The target was a G-protein coupled receptors family 2 profile 1 domain-containing protein from Percomorphaceae, possibly a single domain of it.

Target sequence: MSCNASNPEVQQKNREIVRRKILDNQYKCFEKINRDPPYNKSGLYCSRNWDGWLCWEDTPAGTYTFQNCPNYFDDFDPTEKATKYCGEDGQWFRHPDTNRTWSNYTLCNENTKAKLKVIYEISLF

Starting nanobody, numbered sequentially along the chain: QVQLQESGGGLVQPGGSLRLSCAASGSTISNHEVGWYRQVPGKERELVATIDSEGDPLFADSARGRFTISRGNAKNTVYLQMNNLKPEDTAVYYCWSVNNEDNTGMTWGQGTQVTVSS

Predicted structure:
């Protein structure tokens, strides 16, 4: 939604709203990471972490985990799923282009071109 | 590992001012997001203010217009200037720091008490 997008004051307020939402979720994530008990199953797993947007739980090696997309952006559909892959070696998937851990938000927006653009911009941050 | 030490808390009358400092050691915080939370006994910590690596501040509604936040990167320190203090500002103030580039955890200071009382 681009209503009032060219107004600098509206743009700044929108950025502040989004930043506040992210900070609140980051805080909640680190509190949960510290509060939750150690992983109590056998085998390799990926450790709980904050990826910059969402909090991911301890996840068995060789599996995908998923949760609703965040409500940070107007073009994100919070009923769609973000996903993250825990490799067989107990390490979170790393994007081959950046060699950084990466979560898949590609389904979160409603437009295929917008989704591809958002993924590319997220990967750069 | 980053370690954070708060200072500058104390007792002040309503309408007064305090300047809190968050000094970091062990690593630089110039590329971190650094901020202040406060906690009243029996309640969860609440955001007061943050400053990102580019120097852009964000304030809770209760702090907007009364508080400012700034970096002293040469001293590896972040400051919270609190003006026109009210009894409702009484709390333990915690500094925190997070490196948003590598998703390693958040580091908290030990807290400094601010008491606003007549």
């Amino acid at each position: 939604m681009s209503c009032n997008a060219s107004n600098p004051e509206v743009q700044q307020k929108n950025r502040e709203i989004v930043r506040r939402k992210i900070l609140d979720n980051q805080y909640k994530c680190f509190e949960k990471i510290n509060r939750d008990p150690p992983y109590n199953k056998s085998g390799l797993y990926c450790s709980r972490n904050w990826d910059g947007w969402l909090c991911w739980e301890d996840t068995p090696a060789g599996t995908y985990t998923f949760q609703n997309c965040p409500n940070y952006f107007d073009d994100f559909d919070p009923t769609e799923k973000a996903t993250k892959y825990c490799g067989e070696d107990g390490q979170w998937f790393r994007h081959p282009d950046t060699n950084r851990t990466w979560s898949n938000y590609t389904l979160c927006n409603e437009n295929t071109k917008a989704k591809l653009k958002v993924i590319y911009e997220i990967s750069l941050f | 590992q980053v370690q954070l030490q708060e200072s500058g808390g104390g007792l002040v009358q309503p309408g007064g001012s305090l300047r809190l400092s968050c000094a970091a050691s062990g690593s630089t915080i110039s590329n971190h997001e650094v901020g202040w939370y406060r906690q009243v006994p029996g309640k969860e910590r609440e955001l007061v203010a943050t400053i990102d690596s580019e120097g852009d501040p964000l304030f809770a509604d209760s702090a907007r217009g009364r508080f400012t936040i700034s970096r002293g990167n040469a001293k590896n320190t972040v400051y919270l200037q609190m003006n026109n203090l009210k009894p409702e500002d009484t709390a333990v103030y915690y500094c925190w720091s997070v490196n948003n580039e590598d998703n390693t955890g958040m580091t908290w200071g030990q807290g400094t008490q601010v008491t606003v009382s007549s």

All structures, and all verdicts on whether binding rose, fell or held steady, were computed rather than measured.

## Positions 33, 58 and 103

The starting nanobody, the first template, received leucine in place of Glu33, methionine in place of Leu58 and isoleucine in place of Asn103. These mutations were expected to reduce affinity sharply, and the variant could not be placed reliably. In the template, Glu33 in CDR1 formed a salt bridge with target Arg19, which leucine cannot make. Leu58 in CDR2 lay against the target's helical Glu16, Arg19 and Arg20, and Asn103 in CDR3 against target Asp51. Any of the three changes could have been responsible.

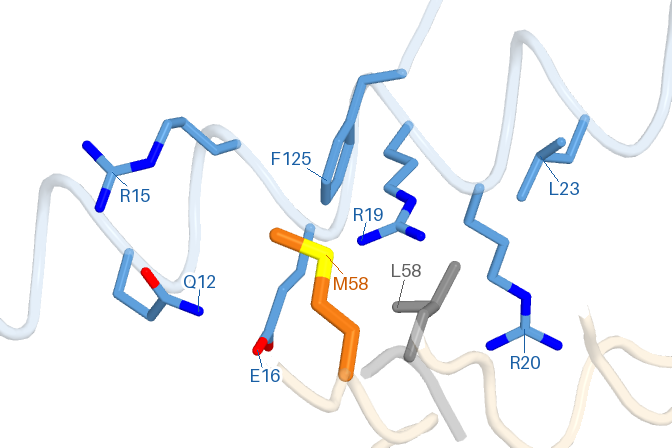
Methionine in place of Leu58 near target Glu16, Arg19, Arg20 and Leu23, with the old side chain gray, the new one orange and target residues blue. Dashes in these pictures mark polar contacts in a single prediction; the text goes by what most predictions agree on, which may be fewer bonds.

## Positions 52 and 58

With serine in place of Asp52 and aspartate in place of Leu58, predicted affinity fell steeply, and no dependable pose emerged. Serine lacked the charge for Asp52's salt bridge with target Arg19. Aspartate at 58 might seem suited to the nearby arginines, but it offered little nonpolar surface and could have repelled target Glu16.

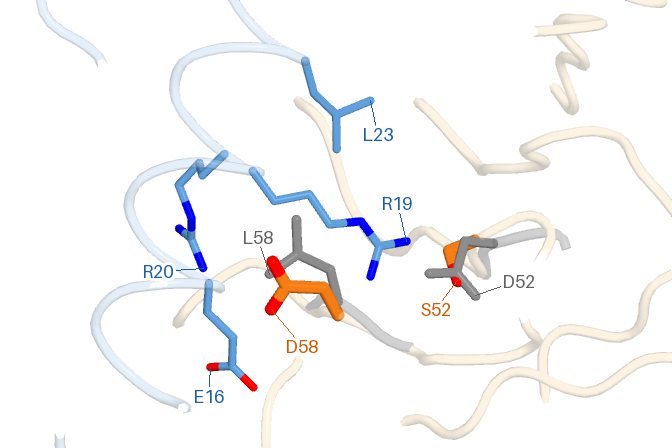
Serine in place of Asp52 and aspartate in place of Leu58, laid onto the template's pose with target Glu16, Arg19, Arg20 and Leu23.

## Positions 58 and 59

Lysine in place of Leu58, with leucine in place of Phe59, was expected to reduce affinity greatly. The binding pose was uncertain. Lysine would have brought a positive charge beside target Arg19 and Arg20, a plausible source of repulsion. Phe59 had been held to Arg20 by a backbone hydrogen bond, which leucine could in principle have kept.

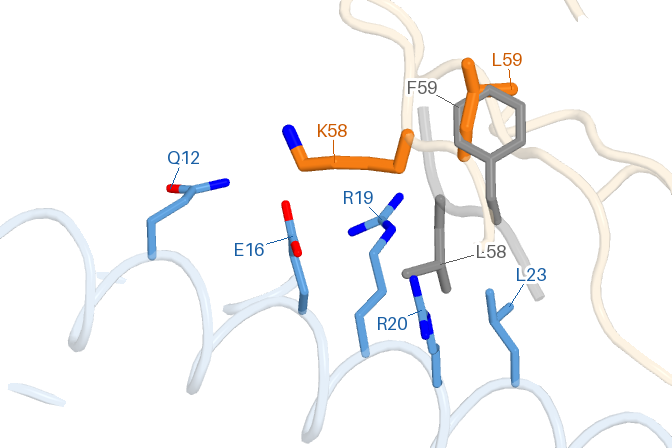
Lysine in place of Leu58 and leucine in place of Phe59, with target Glu16, Arg19, Arg20 and Leu23.

## Positions 51 and 104

Valine in place of Ile51 and serine in place of Thr104 left predicted affinity about the same. Before and after, CDR2 residue 51 only grazed target Arg19, and CDR3 residue 104 only grazed target Phe30. Trimming a carbon from each apparently cost little at such marginal contacts.

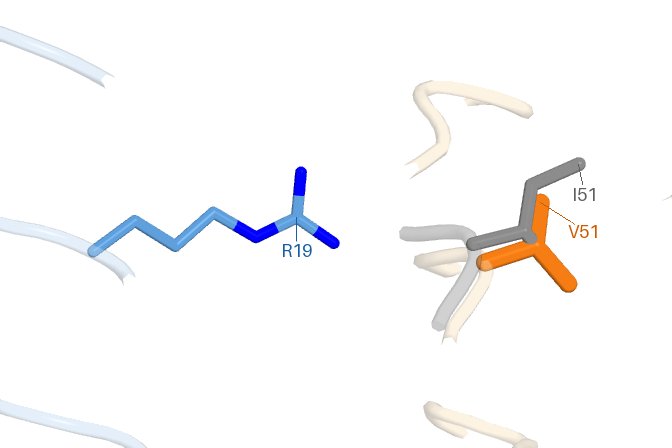
Valine in place of Ile51, with target Arg19.

## Positions 56 and 59

A variant with glycine in place of Asp56 and tyrosine in place of Phe59 was expected to preserve affinity. Glycine kept the backbone hydrogen bond to target Arg19, suggesting that the acidic side chain was dispensable. Tyr59 lost the backbone bond to target Arg20 and merely brushed that residue, at no evident cost.

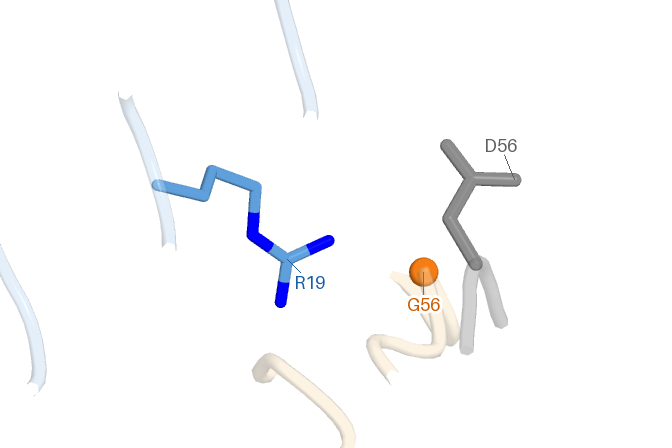
Glycine in place of Asp56, with target Arg19.

## Positions 58 and 100

Combining lysine in place of Leu58 with threonine in place of Asn100 brought a large predicted loss of affinity, with no trustworthy pose. Asn100 in CDR3 had hydrogen-bonded to target Gln26, a link the branched threonine might not have reproduced. Still, Lys58 had now accompanied two large losses with different partners, making it the likelier cause.

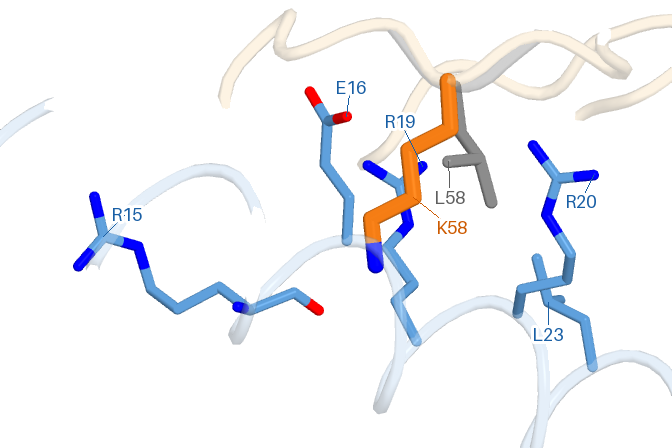
Lysine in place of Leu58, laid onto the template's pose with target Glu16, Arg19, Arg20 and Leu23.

## Positions 57 and 96

Aspartate in place of Pro57 and glutamine in place of Trp96 were expected to leave affinity essentially unchanged. CDR2 residue 57 stayed at the fringe of target Arg19. In CDR3, Trp96 had rested on target Leu23, whereas glutamine only skimmed target Gln26. The binder's Met106 also left Gln26, while its Glu33 gained a hydrogen bond there, perhaps offsetting the lost packing.

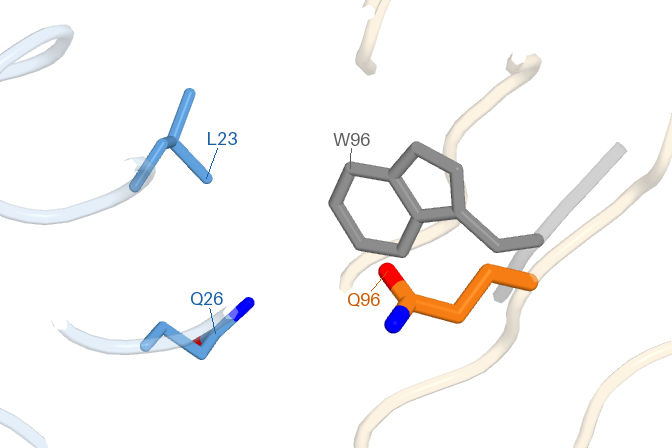
Glutamine in place of Trp96, with target Leu23 and Gln26.

## Positions 59 and 98

Predicted affinity dropped with tyrosine in place of Phe59 and leucine in place of Val98. The contacts did not show why: Tyr59 retained the backbone bond to target Arg20, and Leu98 in CDR3 sat against target Gln26 as valine had. Since Tyr59 had been tolerated earlier, suspicion fell on the larger leucine.

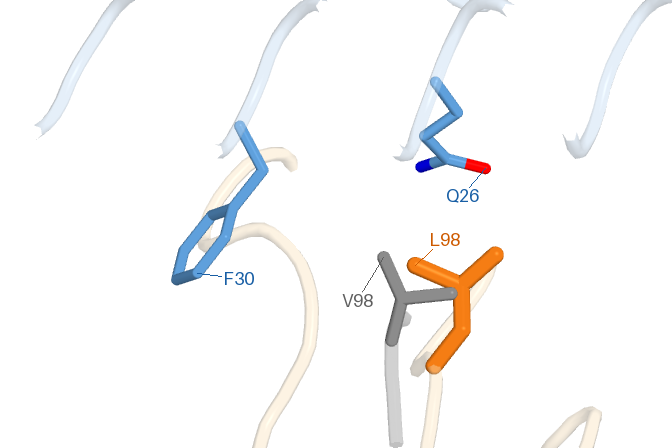
Leucine in place of Val98, with target Gln26 and Phe30.

## Positions 56 and 98

Glycine in place of Asp56, paired with leucine in place of Val98, was expected to reduce affinity. No reliable pose showed what became of their contacts with target Arg19 and Gln26, respectively. Gly56 and Tyr59 had been harmless together, yet each accompanied a loss when paired with Leu98. This suggested that the compact valine fitted better beside the target helix.

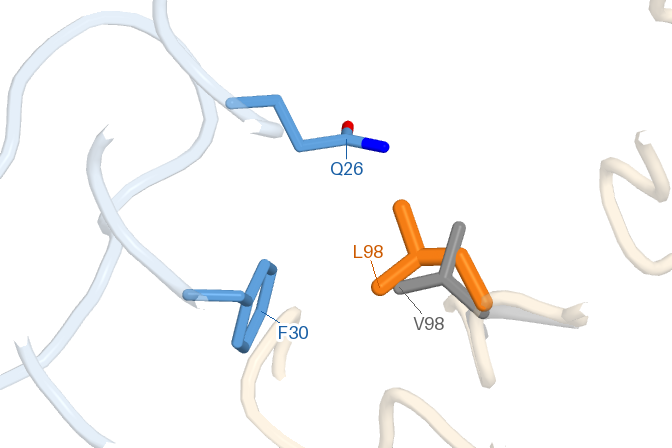
Leucine in place of Val98, with target Gln26 and Phe30.

## Positions 58 and 105

Tyrosine in place of Leu58 and aspartate in place of Gly105 were expected to enhance affinity, and this variant became the template. Tyr58 kept leucine's contacts with target Glu16, Arg19 and Arg20 and extended to Leu23. A broad, uncharged ring can cover both leucine and the long stems of arginines, which may explain the gain. CDR3 residue 105 remained marginal to target Phe30, though its share could not be separated.

Elsewhere, the binder's framework Leu47 settled against target Leu23, and its Thr104 hydrogen-bonded to the backbone of target Trp50. Its Arg64 moved clear of the like-charged target Arg20, while Phe59 lost its bond to Arg20 and Met106 its contact with target Gln26.

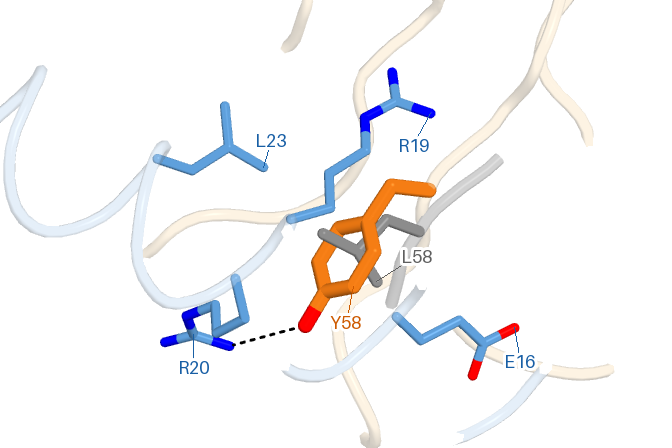
Tyrosine in place of Leu58, with target Glu16, Arg19, Arg20 and Leu23.

## Positions 96 and 102

With tyrosine in place of Trp96 and glutamate in place of Asp102, predicted affinity rose, and both mutations were carried forward. The contacts offered no clear reason. Residue 96 touched target Leu23 and Gln26 only lightly in either form. Glu102 in CDR3 kept the salt bridge to target Arg94 but gave up aspartate's packing and backbone bond with target Thr101. The binder's Thr50 also lost its hydrogen bond to target Arg19.

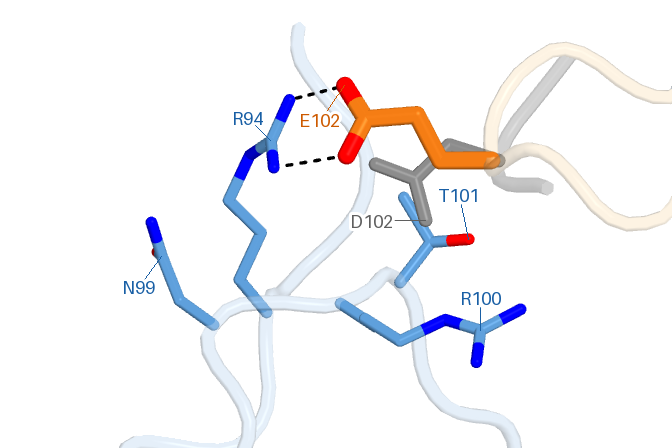
Glutamate in place of Asp102, with target Arg94, Asn99, Arg100 and Thr101.

## Positions 99 and 104

Aspartate in place of Asn99 and proline in place of Thr104 were expected to reduce affinity severely. The nanobody adopted a different pose. Residue 104, which in this template rested on target Phe30, now lay against target Asp51, Gly52, Trp53 and Tyr105. Binder residue 99 made no stable target contact in either form, so the pair may have acted by reshaping CDR3.

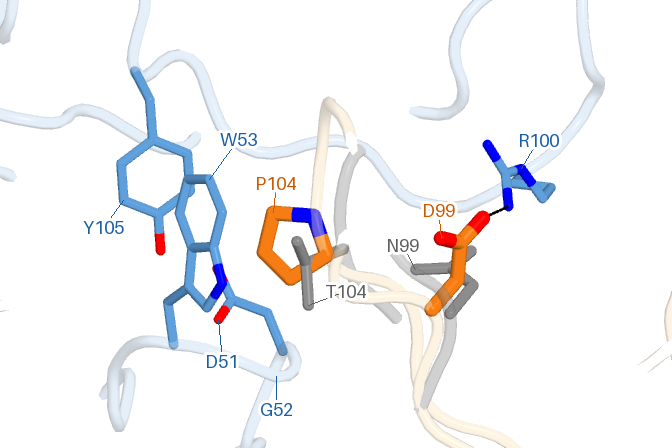
Proline in place of Thr104 and aspartate in place of Asn99, with the old binder laid onto the new pose near target Asp51, Gly52, Trp53, Arg100 and Tyr105.

## Positions 58 and 104

A steep fall in predicted affinity followed isoleucine in place of Tyr58 and tyrosine in place of Thr104. Of the ring's four target partners, isoleucine retained only Arg19, while Tyr104 left target Phe30 for Trp50, Asp51 and Gly52. The binder's Glu33 switched from target Gln26 to a salt bridge with Arg19, Pro57 lost a backbone bond to Arg19, and Val98 came off Gln26. Reduced coverage of the helix probably contributed, though the bulk at 104 may have too.

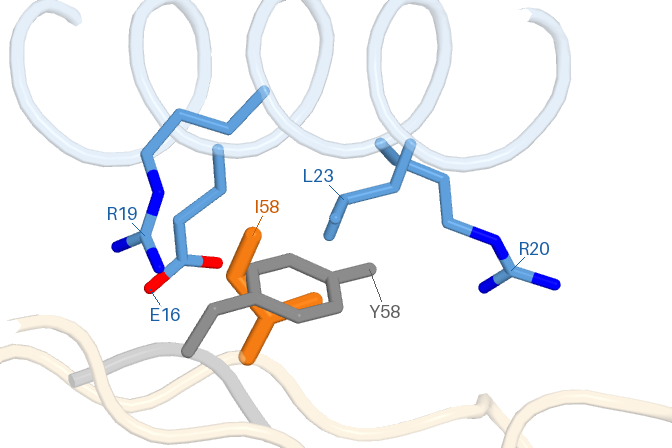
Isoleucine in place of Tyr58, with target Glu16, Arg19, Arg20 and Leu23.

## Positions 105 and 106

Tyrosine in place of Asp105 and phenylalanine in place of Met106 were expected to reduce affinity. Phe106 lay against target Phe30 just as methionine had, but the binder's Tyr105 lost even aspartate's faint contact there, and its Tyr58 slipped off target Glu16. The two rings added no new partners and may have nudged the nanobody out of position.

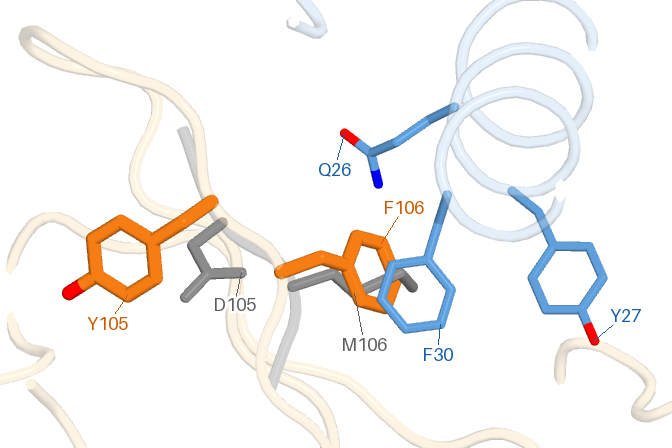
Tyrosine in place of Asp105 and phenylalanine in place of Met106, with target Gln26, Tyr27 and Phe30.

## Positions 58 and 104 revisited

Aspartate in place of Tyr58 and leucine in place of Thr104 lowered predicted affinity drastically and left the pose unresolved. A short acid could hardly have covered the stretch from target Glu16 to Leu23, and Asp58 had already accompanied one large loss. Whether leucine suited target Phe30 remained unknown.

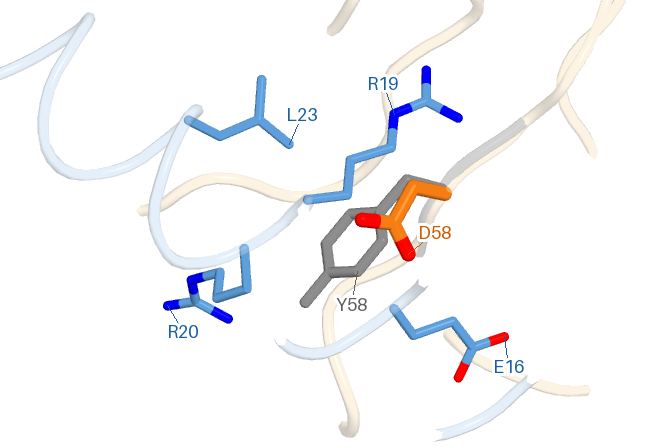
Aspartate in place of Tyr58, laid onto the template's pose with target Glu16, Arg19, Arg20 and Leu23.

## Positions 103, 104 and 105

Glutamine in place of Asn103, proline in place of Thr104 and threonine in place of Asp105 were together expected to enhance affinity, giving a new template. Gln103 reached target Asn49, where asparagine had made no lasting contact. Pro104 kept target Phe30 and added Trp50, while residue 105 stayed peripheral. The binder's Arg45 and Val98 lost their packing on target Tyr27 and Gln26, respectively.

Proline's ring sits well against aromatic side chains and may have helped. It had accompanied a large loss alongside Asp99, however, so any benefit apparently depended on the rest of the loop.

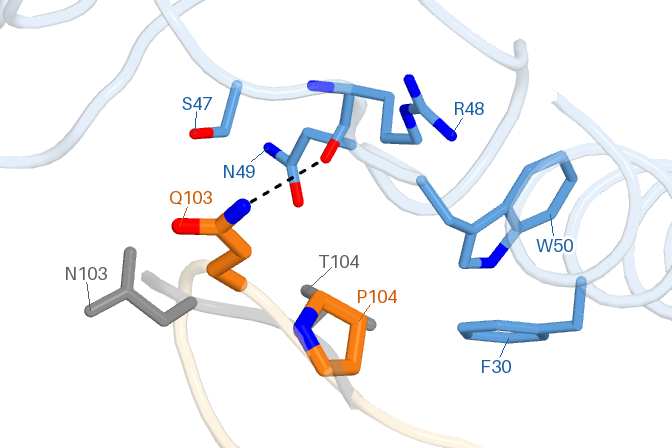
Glutamine in place of Asn103 and proline in place of Thr104, with target Phe30, Asn49 and Trp50.

## Positions 52 and 56

Little change in affinity was predicted for alanine in place of Asp52 and asparagine in place of Asp56. Alanine gave up the salt bridge and nearly all contact with target Arg19, while Asn56 kept the backbone bond to it. Neither charge seemed essential in this template, hinting that the earlier loss with Ser52 owed more to Asp58.

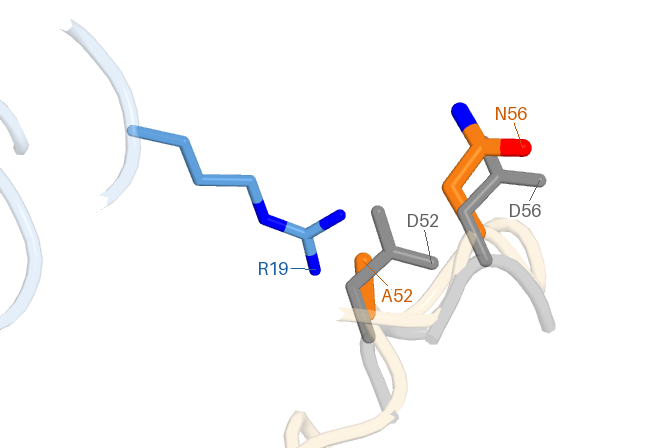
Alanine in place of Asp52 and asparagine in place of Asp56, with target Arg19.

## Positions 56, 58 and 104

Valine in place of Asp56, aspartate in place of Tyr58 and phenylalanine in place of Pro104 were expected to reduce affinity heavily. No credible pose was found. The mutations put at risk the backbone bond to target Arg19, the ring's coverage of the helix, and proline's fit against target Phe30 and Trp50. Asp58 was again the leading suspect, leaving the other two hard to judge.

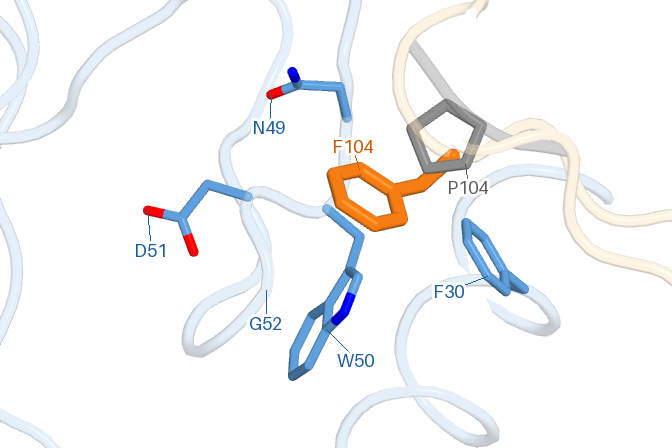
Phenylalanine in place of Pro104, with target Phe30, Asn49, Trp50, Asp51 and Gly52.

## What the predictions favored

The best design was the template carrying Tyr58, Tyr96, Glu102, Gln103, Pro104 and Thr105. It had a confidently modelled interface and was expected to bind far more tightly than the starting nanobody.

Final sequence: QVQLQESGGGLVQPGGSLRLSCAASGSTISNHEVGWYRQVPGKERELVATIDSEGDPYFADSARGRFTISRGNAKNTVYLQMNNLKPEDTAVYYCYSVNNEEQPTMTWGQGTQVTVSS

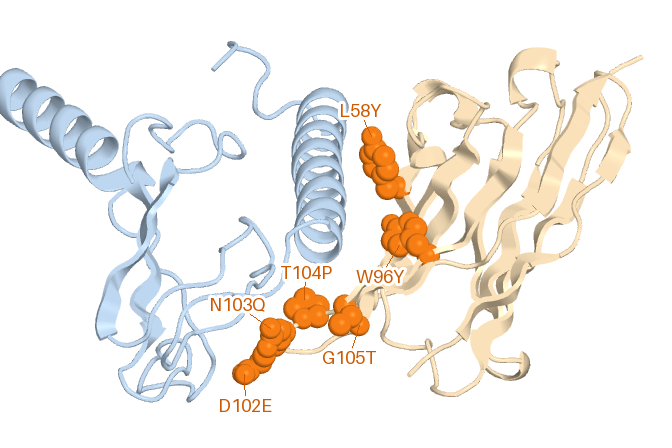
The final complex, with the target pale blue, the binder pale orange and the side chains that differ from the start as orange spheres.

The predictions favored broad coverage of the target helix, with binder Tyr58 spanning Glu16, Arg19, Arg20 and Leu23. Around it, binder Leu47 and Thr50 met target Leu23, Tyr37 and Trp108 met Tyr27, Arg64 paired with Glu16, and Glu33 hydrogen-bonded to Gln26. Binder residues 56 and 57 held target Arg19 through backbone bonds, while Asp52's salt bridge to it appeared optional.

In CDR3, the predictions favored compact or flexible nonpolar side chains around target Phe30: Val98, Met106 and Pro104, the last also touching target Trp50. Binder Gln103 reached target Asn49, and an acid at 102 paired with the target's loop arginines, Arg94 and, in the final model, Arg100.

Because mutations always came in groups, these preferences remained inferences. The clearest things to avoid were a charge at binder position 58 and leucine at 98. Methionine or isoleucine at 58, aspartate at 99, and bulkier replacements at 104 to 106 also appeared only in variants with lower predicted affinity, though the evidence against each was weaker.